Researcher: The target is a bacterial single-stranded DNA-binding protein. What is the site like?

Modeller: It is a surface of beta strands with an adjoining loop. Every structure and outcome here is computed, and none is confirmed by experiment.

Researcher: The target sequence is: MGFFNKVVLLGNCTRNPEVRYVPGRDLAVAKFGLAVNRKQKDKEETMFIDIVAFGKLGEICGEYLTKGSPVLVEGRLSQNVWEQEGQKRSKHEVIAENIQLVSSRRDKGGDYSSGSDGGFSSGGSGSSDDFSEDDIPF

The starting binder, a nanobody, is: EVKLVESGGGLVQPGGSLRLSCAASGSSVRFYVMGWYRQTPGKQRDLVADITILDSIEYGDSVKGRFTISRDNTKNTVYLQMNSLKPEDTAVYYCYGLSQFLEDYWGQGTQVTVSS

The two are predicted to dock like this:
């Protein structure tokens, strides 16, 4: 009875995270969009997907991410299904389990980057701001 | 579009048990933060219990150990099992859902009265 569902994405926030708190407690629910680009010769493709984060991870998203922020998201793919005006609708989201705040050393200095560090707004950041769902005290 | 309907309330003696049900339509409860709240006249709604899509559960202090929230995704229903009921548990109980679009949904409420 095993299942396996893991998604790892590096991209840029499409908007500032929207953060709500469940009434009567300090459980944050944050939602933002992620644009994931793929460039191949003369072709550029962008995939968009919503990210949902709970609790402390959600608070961190709301505090540190803004539109355009580079971010690495690890999580699971979830398909939401709902009914609107008698029709079934569906949408895929990533439920975040770990977020890495990708900090470009070039944000301060403009285009002085060596390239590799800022090549994809530095997916190799992995350093100071690695947060995960396992770090959330629920 | 989304509709939450509570059932299972009623009159019960102190020390008794009730199970509340919240049947959802228009969306799947597995994608919502679901919860139960209660309200007595003249007071704000208080958290009784909630459950996130990650199955993280929180209980209000006064019901911890006596009440249990659960979710049955195959029946699209959320339950509140209430044991060892006390007169102070008398209230209108509301089902709550927070959608994937961060929209709140509330049921109509069901009365629970604990009295001899």
């Amino acid at each position: 009875m095993g299942f396996f569902n893991k998604v790892v994405l590096l991209g840029n926030c499409t908007r500032n995270p929207e953060v709500r708190y469940v009434p009567g407690r300090d459980l944050a629910v944050a939602k933002f969009g992620l644009a994931v680009n793929r460039k191949q010769k003369d072709k550029e493709e962008t995939m968009f997907i919503d990210i949902v984060a709970f609790g402390k991870l959600g608070e961190i998203c709301g505090e540190y991410l803004t539109k355009g922020s580079p971010v690495l998201v690890e999580g699971r793919l979830s398909q939401n299904v709902w009914e609107q005006e008698g029709q079934k609708r569906s949408k895929h989201e990533v439920i975040a389990e770990n977020i890495q705040l990708v900090s470009s050393r070039r944000d301060k200095g403009g285009d002085y980057s060596s390239g590799s560090d800022g090549g994809f707004s530095s997916g190799g950041s992995g350093s100071s701001d690695d947060f995960s769902e396992d770090d959330i005290p629920f | 579009e989304v509709k939450l309907v509570e059932s299972g309330g009623g009159l019960v003696q102190p020390g008794g048990s009730l199970r509340l049900s919240c049947a959802a339509s228009g969306s799947s409860v597995r994608f919502y933060v679901m919860g139960w709240y209660r309200q007595t006249p003249g007071k704000q709604r208080d958290l009784v219990a909630d459950i996130t899509i990650l199955d993280s559960i929180e209980y209000g202090d006064s019901v911890k150990g006596r009440f249990t929230i659960s979710r049955d995704n195959t029946k699209n229903t959320v339950y509140l099992q209430m044991n060892s009921l006390k007169p102070e548990d008398t209230a209108v109980y509301y089902c709550y859902g927070l959608s994937q679009f961060l929209e709140d949904y509330w049921g109509q409420g069901t009365q629970v009265t604990v009295s001899s």

Numbering runs sequentially along each chain, with no antibody scheme. Is it true that Asp50→Thr, in the binder's CDR2, leaves binding unaffected?

Modeller: The starting design has no reliable placement, so Asp50's contacts are unknown. But no, predicted binding rises, and this becomes the working design. Thr50 hydrogen-bonds to target Arg25, suggesting that a small, neutral hydroxyl fits here better than a carboxylate.

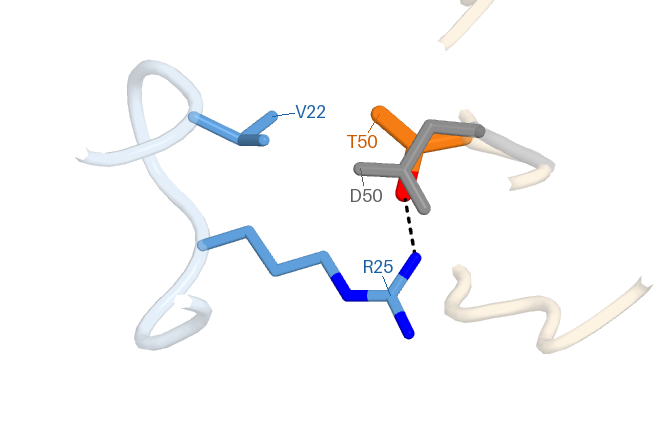
Asp50→Thr beside target Val22 and Arg25, with the old side chain gray, the new one orange and target residues blue. The close-ups each come from a single predicted structure, whose polar contacts are dashed; the discussion ignores those that don't recur across predictions.

Researcher: In CDR3, Gln100 rests against target Asn80, and its backbone bonds to target Lys31. What does Gln100→Met do to complex formation?

Modeller: It is predicted to favour it, so the mutation stays. Met100 keeps the backbone bond and meets target Val52 and Phe54, whose nonpolar surfaces probably suit methionine. Binder Phe101 also reaches target Lys91.

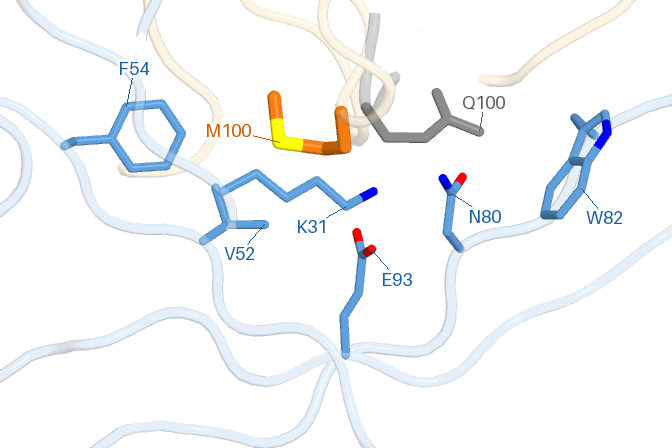
Gln100→Met among target Lys31, Val52, Phe54 and Asn80.

Researcher: Phe31 in CDR1 lies against target Gln79, Asn80 and Val81. Which way does affinity move with Phe31→Gln?

Modeller: Downward, in the prediction, so Phe31 remains. Glutamine hydrogen-bonds to the target's Ser78 and Gln79 backbone and still touches Asn80, while CDR3 contacts shift. The new bonds may not repay the lost aromatic packing.

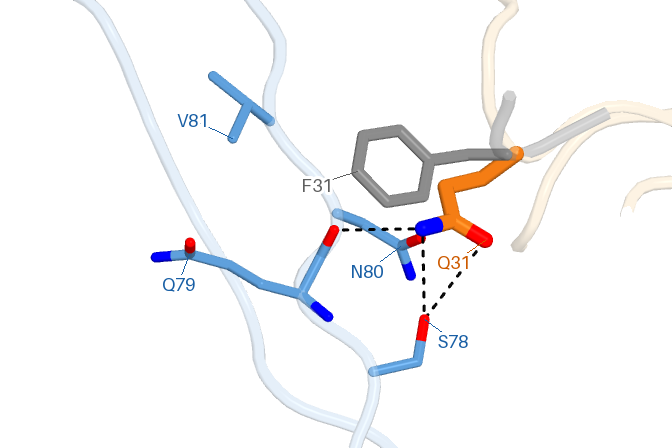
Phe31→Gln beside target Ser78, Gln79, Asn80 and Val81.

Researcher: Thr52 in CDR2 only grazes target Arg25, Leu27 and Phe54. Does Thr52→Pro hurt binding?

Modeller: Yes, predicted binding suffers badly, and threonine stays. Proline packs against Arg25 and Leu27, but CDR1 contacts rearrange, and binder Gly26 loses its backbone bond to target Glu83. Proline's rigid ring may distort the loop and shift the binder.

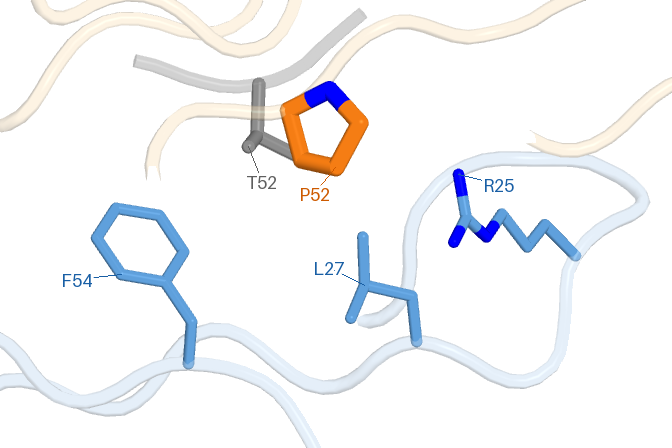
Thr52→Pro near target Arg25, Leu27 and Phe54.

Researcher: Ile57, also in CDR2, just brushes target Arg25. What consequence does Ile57→Asp have?

Modeller: Modelled binding weakens, so the mutation is dropped. Despite the nearby positive charge, aspartate finds no lasting partner, and binder Ser56 loses its backbone bond to Arg25. Isoleucine may help position this stretch.

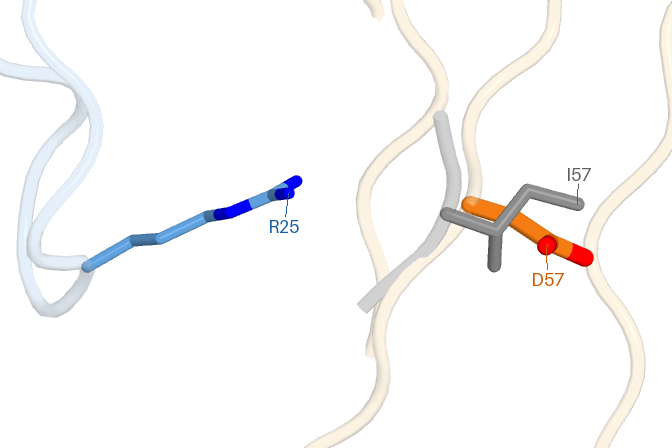
Ile57→Asp near target Arg25.

Researcher: Asp104 in CDR3 forms a salt bridge with target Arg20. Would Asp104→Trp leave binding unaffected?

Modeller: No, predicted binding drops sharply, and Asp104 is kept. The variant cannot be placed reliably. Losing the charge pair is a likely cause, though added bulk could contribute.

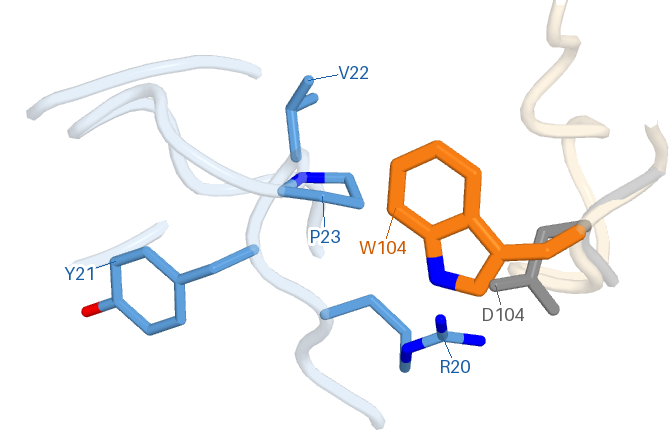
Asp104→Trp, laid onto the working design's pose, near target Arg20, Tyr21, Val22 and Pro23.

Researcher: Ser27 in CDR1 lightly touches target Val81, Trp82 and Glu83. What is the prediction for Ser27→Lys?

Modeller: Complex formation is predicted to be strongly disfavoured, so serine stays. No dependable arrangement emerges, although lysine could in principle pair with Glu83. Serine's faint contacts don't explain so large a loss.

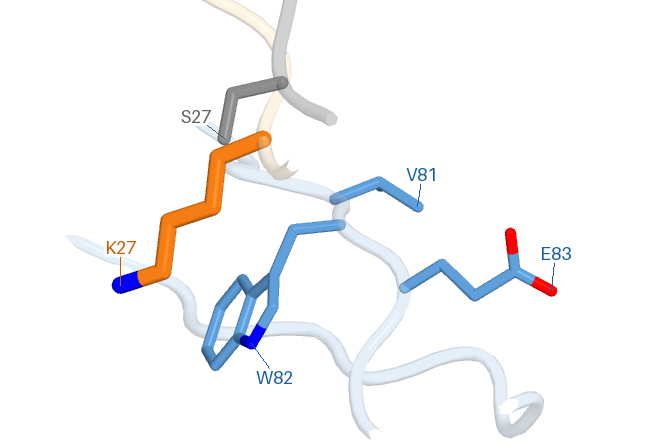
Ser27→Lys beside target Val81, Trp82 and Glu83.

Researcher: Phe101 in CDR3 sits against target Trp82 and Lys91. Where does affinity go with Phe101→Trp?

Modeller: Computed affinity moves down, and Phe101 is retained. Tryptophan keeps only the Trp82 contact. Binder Met100 gains target Asn80, while binder Phe31 loses target Val81. The larger ring may fit only by moving its neighbours.

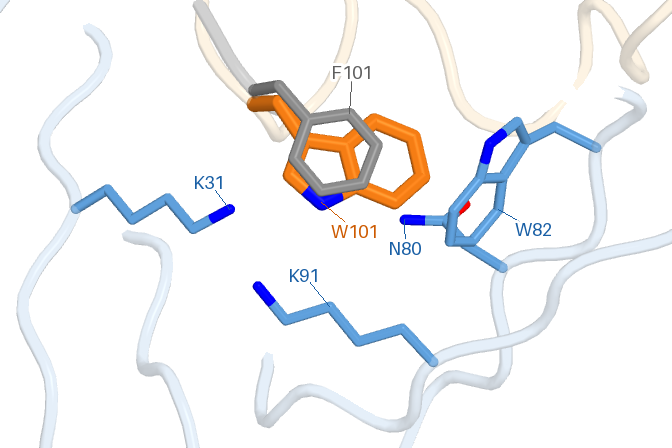
Phe101→Trp among target Lys31, Asn80, Trp82 and Lys91.

Researcher: Next along CDR3, Leu102 nestles among target Glu18, Arg20, Val29 and Lys31, its backbone bonded to Arg20. Does Leu102→Val hurt?

Modeller: Yes, it severely hurts predicted binding, so leucine stays. The binder's placement becomes uncertain. Valine is shorter and branches nearer the backbone, so it probably matches this space poorly.

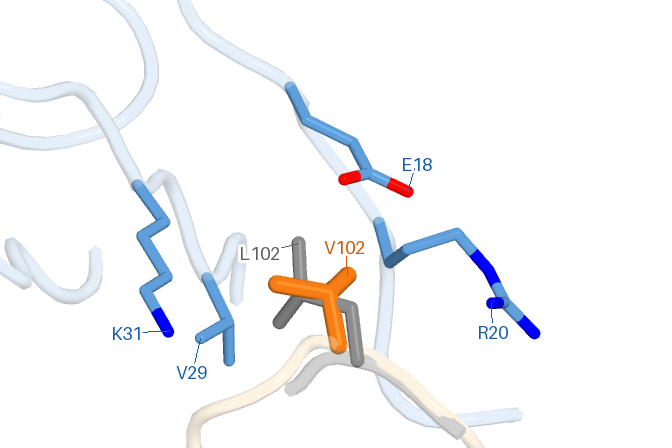
Leu102→Val among target Glu18, Arg20, Val29 and Lys31.

Researcher: Leu98 in CDR3 contacts target Val29. What follows from Leu98→Glu?

Modeller: Binding is predicted to become much weaker, and the working design is unchanged. There is no trustworthy pose to inspect, but putting a charge into a close nonpolar contact is probably costly.

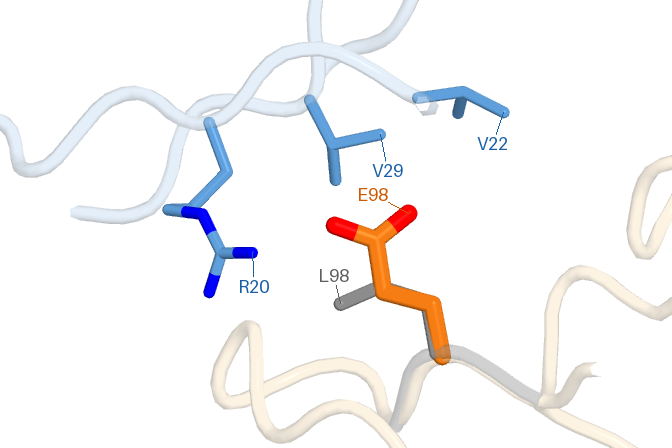
Leu98→Glu, overlaid on the working design's pose, near target Arg20, Val22 and Val29.

Researcher: At that same contact with target Val29, would Leu98→Trp leave binding unaffected?

Modeller: No, modelled binding falls steeply, again without a settled pose, and Leu98 remains. Together, the two rounds suggest that this position needs leucine's size and shape as well as its nonpolar character.

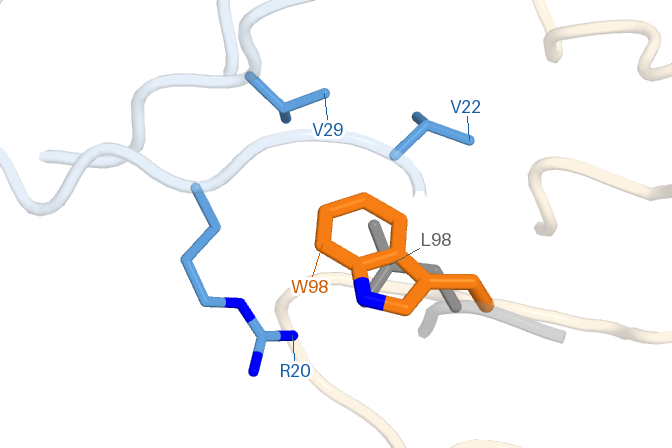
Leu98→Trp near target Arg20, Val22 and Val29.

Researcher: Back at binder Asp104, the partner of target Arg20, how does Asp104→Tyr affect complex formation?

Modeller: The prediction strongly disfavours it, so aspartate stays. Tyrosine, like tryptophan, yields no convincing placement. Both remove a charge and add a ring, so those two possible causes remain entangled.

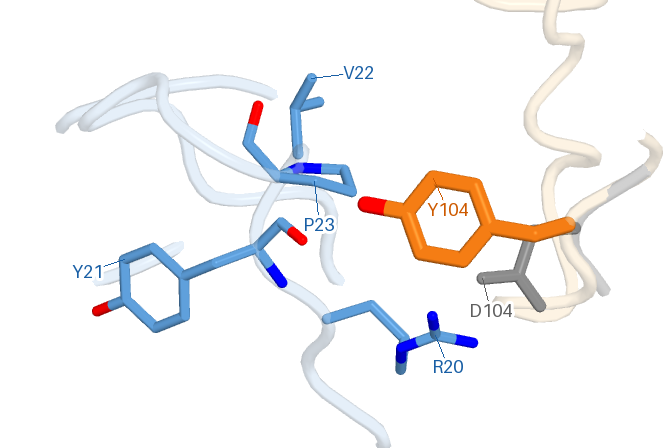
Asp104→Tyr, laid onto the working design's pose, near target Arg20, Tyr21, Val22 and Pro23.

Researcher: Leu54 in CDR2 leans on target Phe54 and Ile95. Which direction does affinity take with Leu54→Ile?

Modeller: It is predicted to go down, and leucine is kept. Isoleucine only skims target Arg76 and Ile95. The volume is the same, but moving the branch apparently spoils the packing.

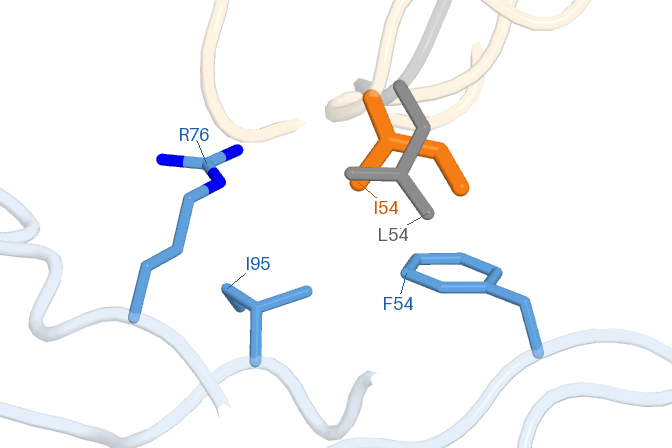
Leu54→Ile beside target Phe54, Arg76 and Ile95.

Researcher: Does Leu102→Phe hurt, where the binder's leucine meets target Glu18, Arg20, Val29 and Lys31?

Modeller: Yes, predicted binding suffers, though less than with valine, and Leu102 stays. Phenylalanine keeps those contacts and the backbone bond and adds target Val19, but binder Leu98 loses target Val29. The ring may fill this space at its neighbour's expense.

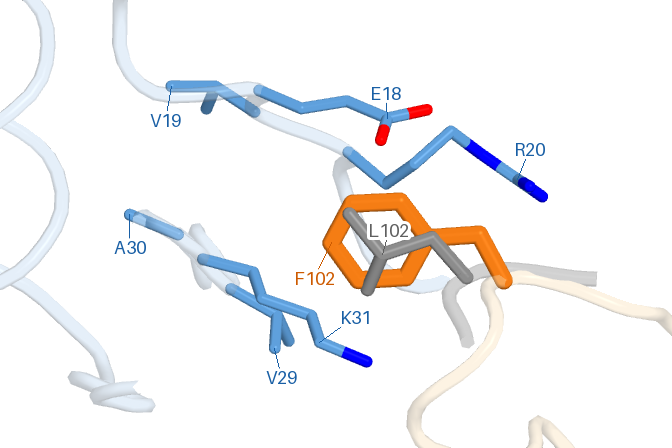
Leu102→Phe among target Glu18, Val19, Arg20, Val29 and Lys31.

Researcher: Ser28 in CDR1 makes only glancing contact with target Val81. What consequence does Ser28→Thr have?

Modeller: Predicted binding becomes much stronger, and the mutation is kept. Thr28 packs against target Trp82 and hydrogen-bonds to the backbone of target Glu83. Binder Tyr32 gains contacts with target Val29 and Val52 and a hydrogen bond to target Lys31. Meanwhile, binder Gly26 gives up its bond to Glu83, and binder Phe31 leaves target Gln79 and Asn80. The extra methyl group probably helps reseat CDR1.

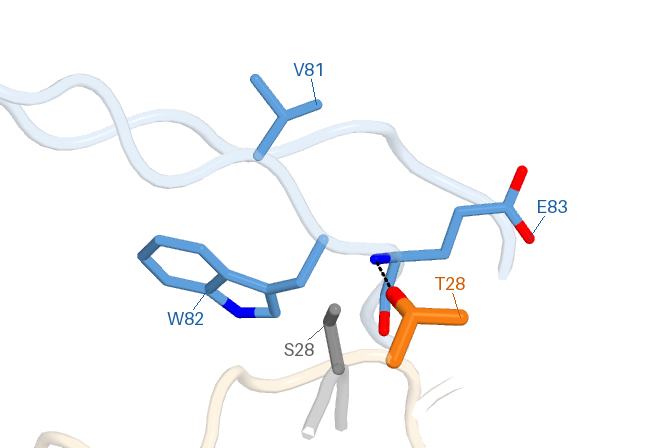
Ser28→Thr, with the earlier binder laid onto the new pose, beside target Val81, Trp82 and Glu83.

Researcher: Which design is best overall?

Modeller: The one carrying Asp50→Thr, Gln100→Met and Ser28→Thr. It has a confidently modelled interface and is predicted to bind far better than the start. Its sequence is: EVKLVESGGGLVQPGGSLRLSCAASGSTVRFYVMGWYRQTPGKQRDLVATITILDSIEYGDSVKGRFTISRDNTKNTVYLQMNSLKPEDTAVYYCYGLSMFLEDYWGQGTQVTVSS

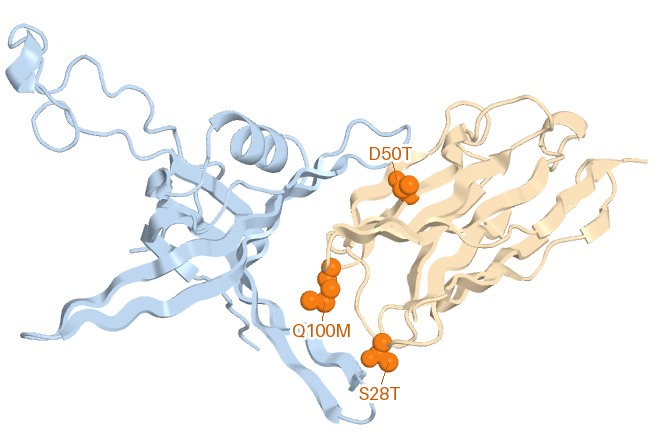
The final complex, with the target pale blue, the binder pale orange and side chains that differ from the start as orange spheres.

Researcher: What does this target want from a binder?

Modeller: The predictions favour closely fitted nonpolar side chains, supported by hydrogen bonds. In CDR1, that means threonine at 28 against target Trp82. Tyr32 spans the target's Val29, Val52 and Phe54 patch, though no round tests it.

In CDR2, they favour leucine at 54 on target Phe54 and Ile95, and a small, neutral hydroxyl at 50. Thr50 joins binder Ser56 and Glu58 around target Arg25.

In CDR3, they favour leucines at 98 and 102, phenylalanine at 101 and flexible methionine at 100, which ends up against target Asn80 and Trp82. Aspartate is preferred to aromatics at 104, although its salt bridge is not among the final contacts.

They disfavour proline at 52, glutamine at 31, new charges at 27, 57 and 98, larger rings at 98, 101 and 102, and branching near the backbone at 54 and 102. A nearby opposite charge or an added contact is no guarantee of better predicted binding, while a single methyl group can matter greatly.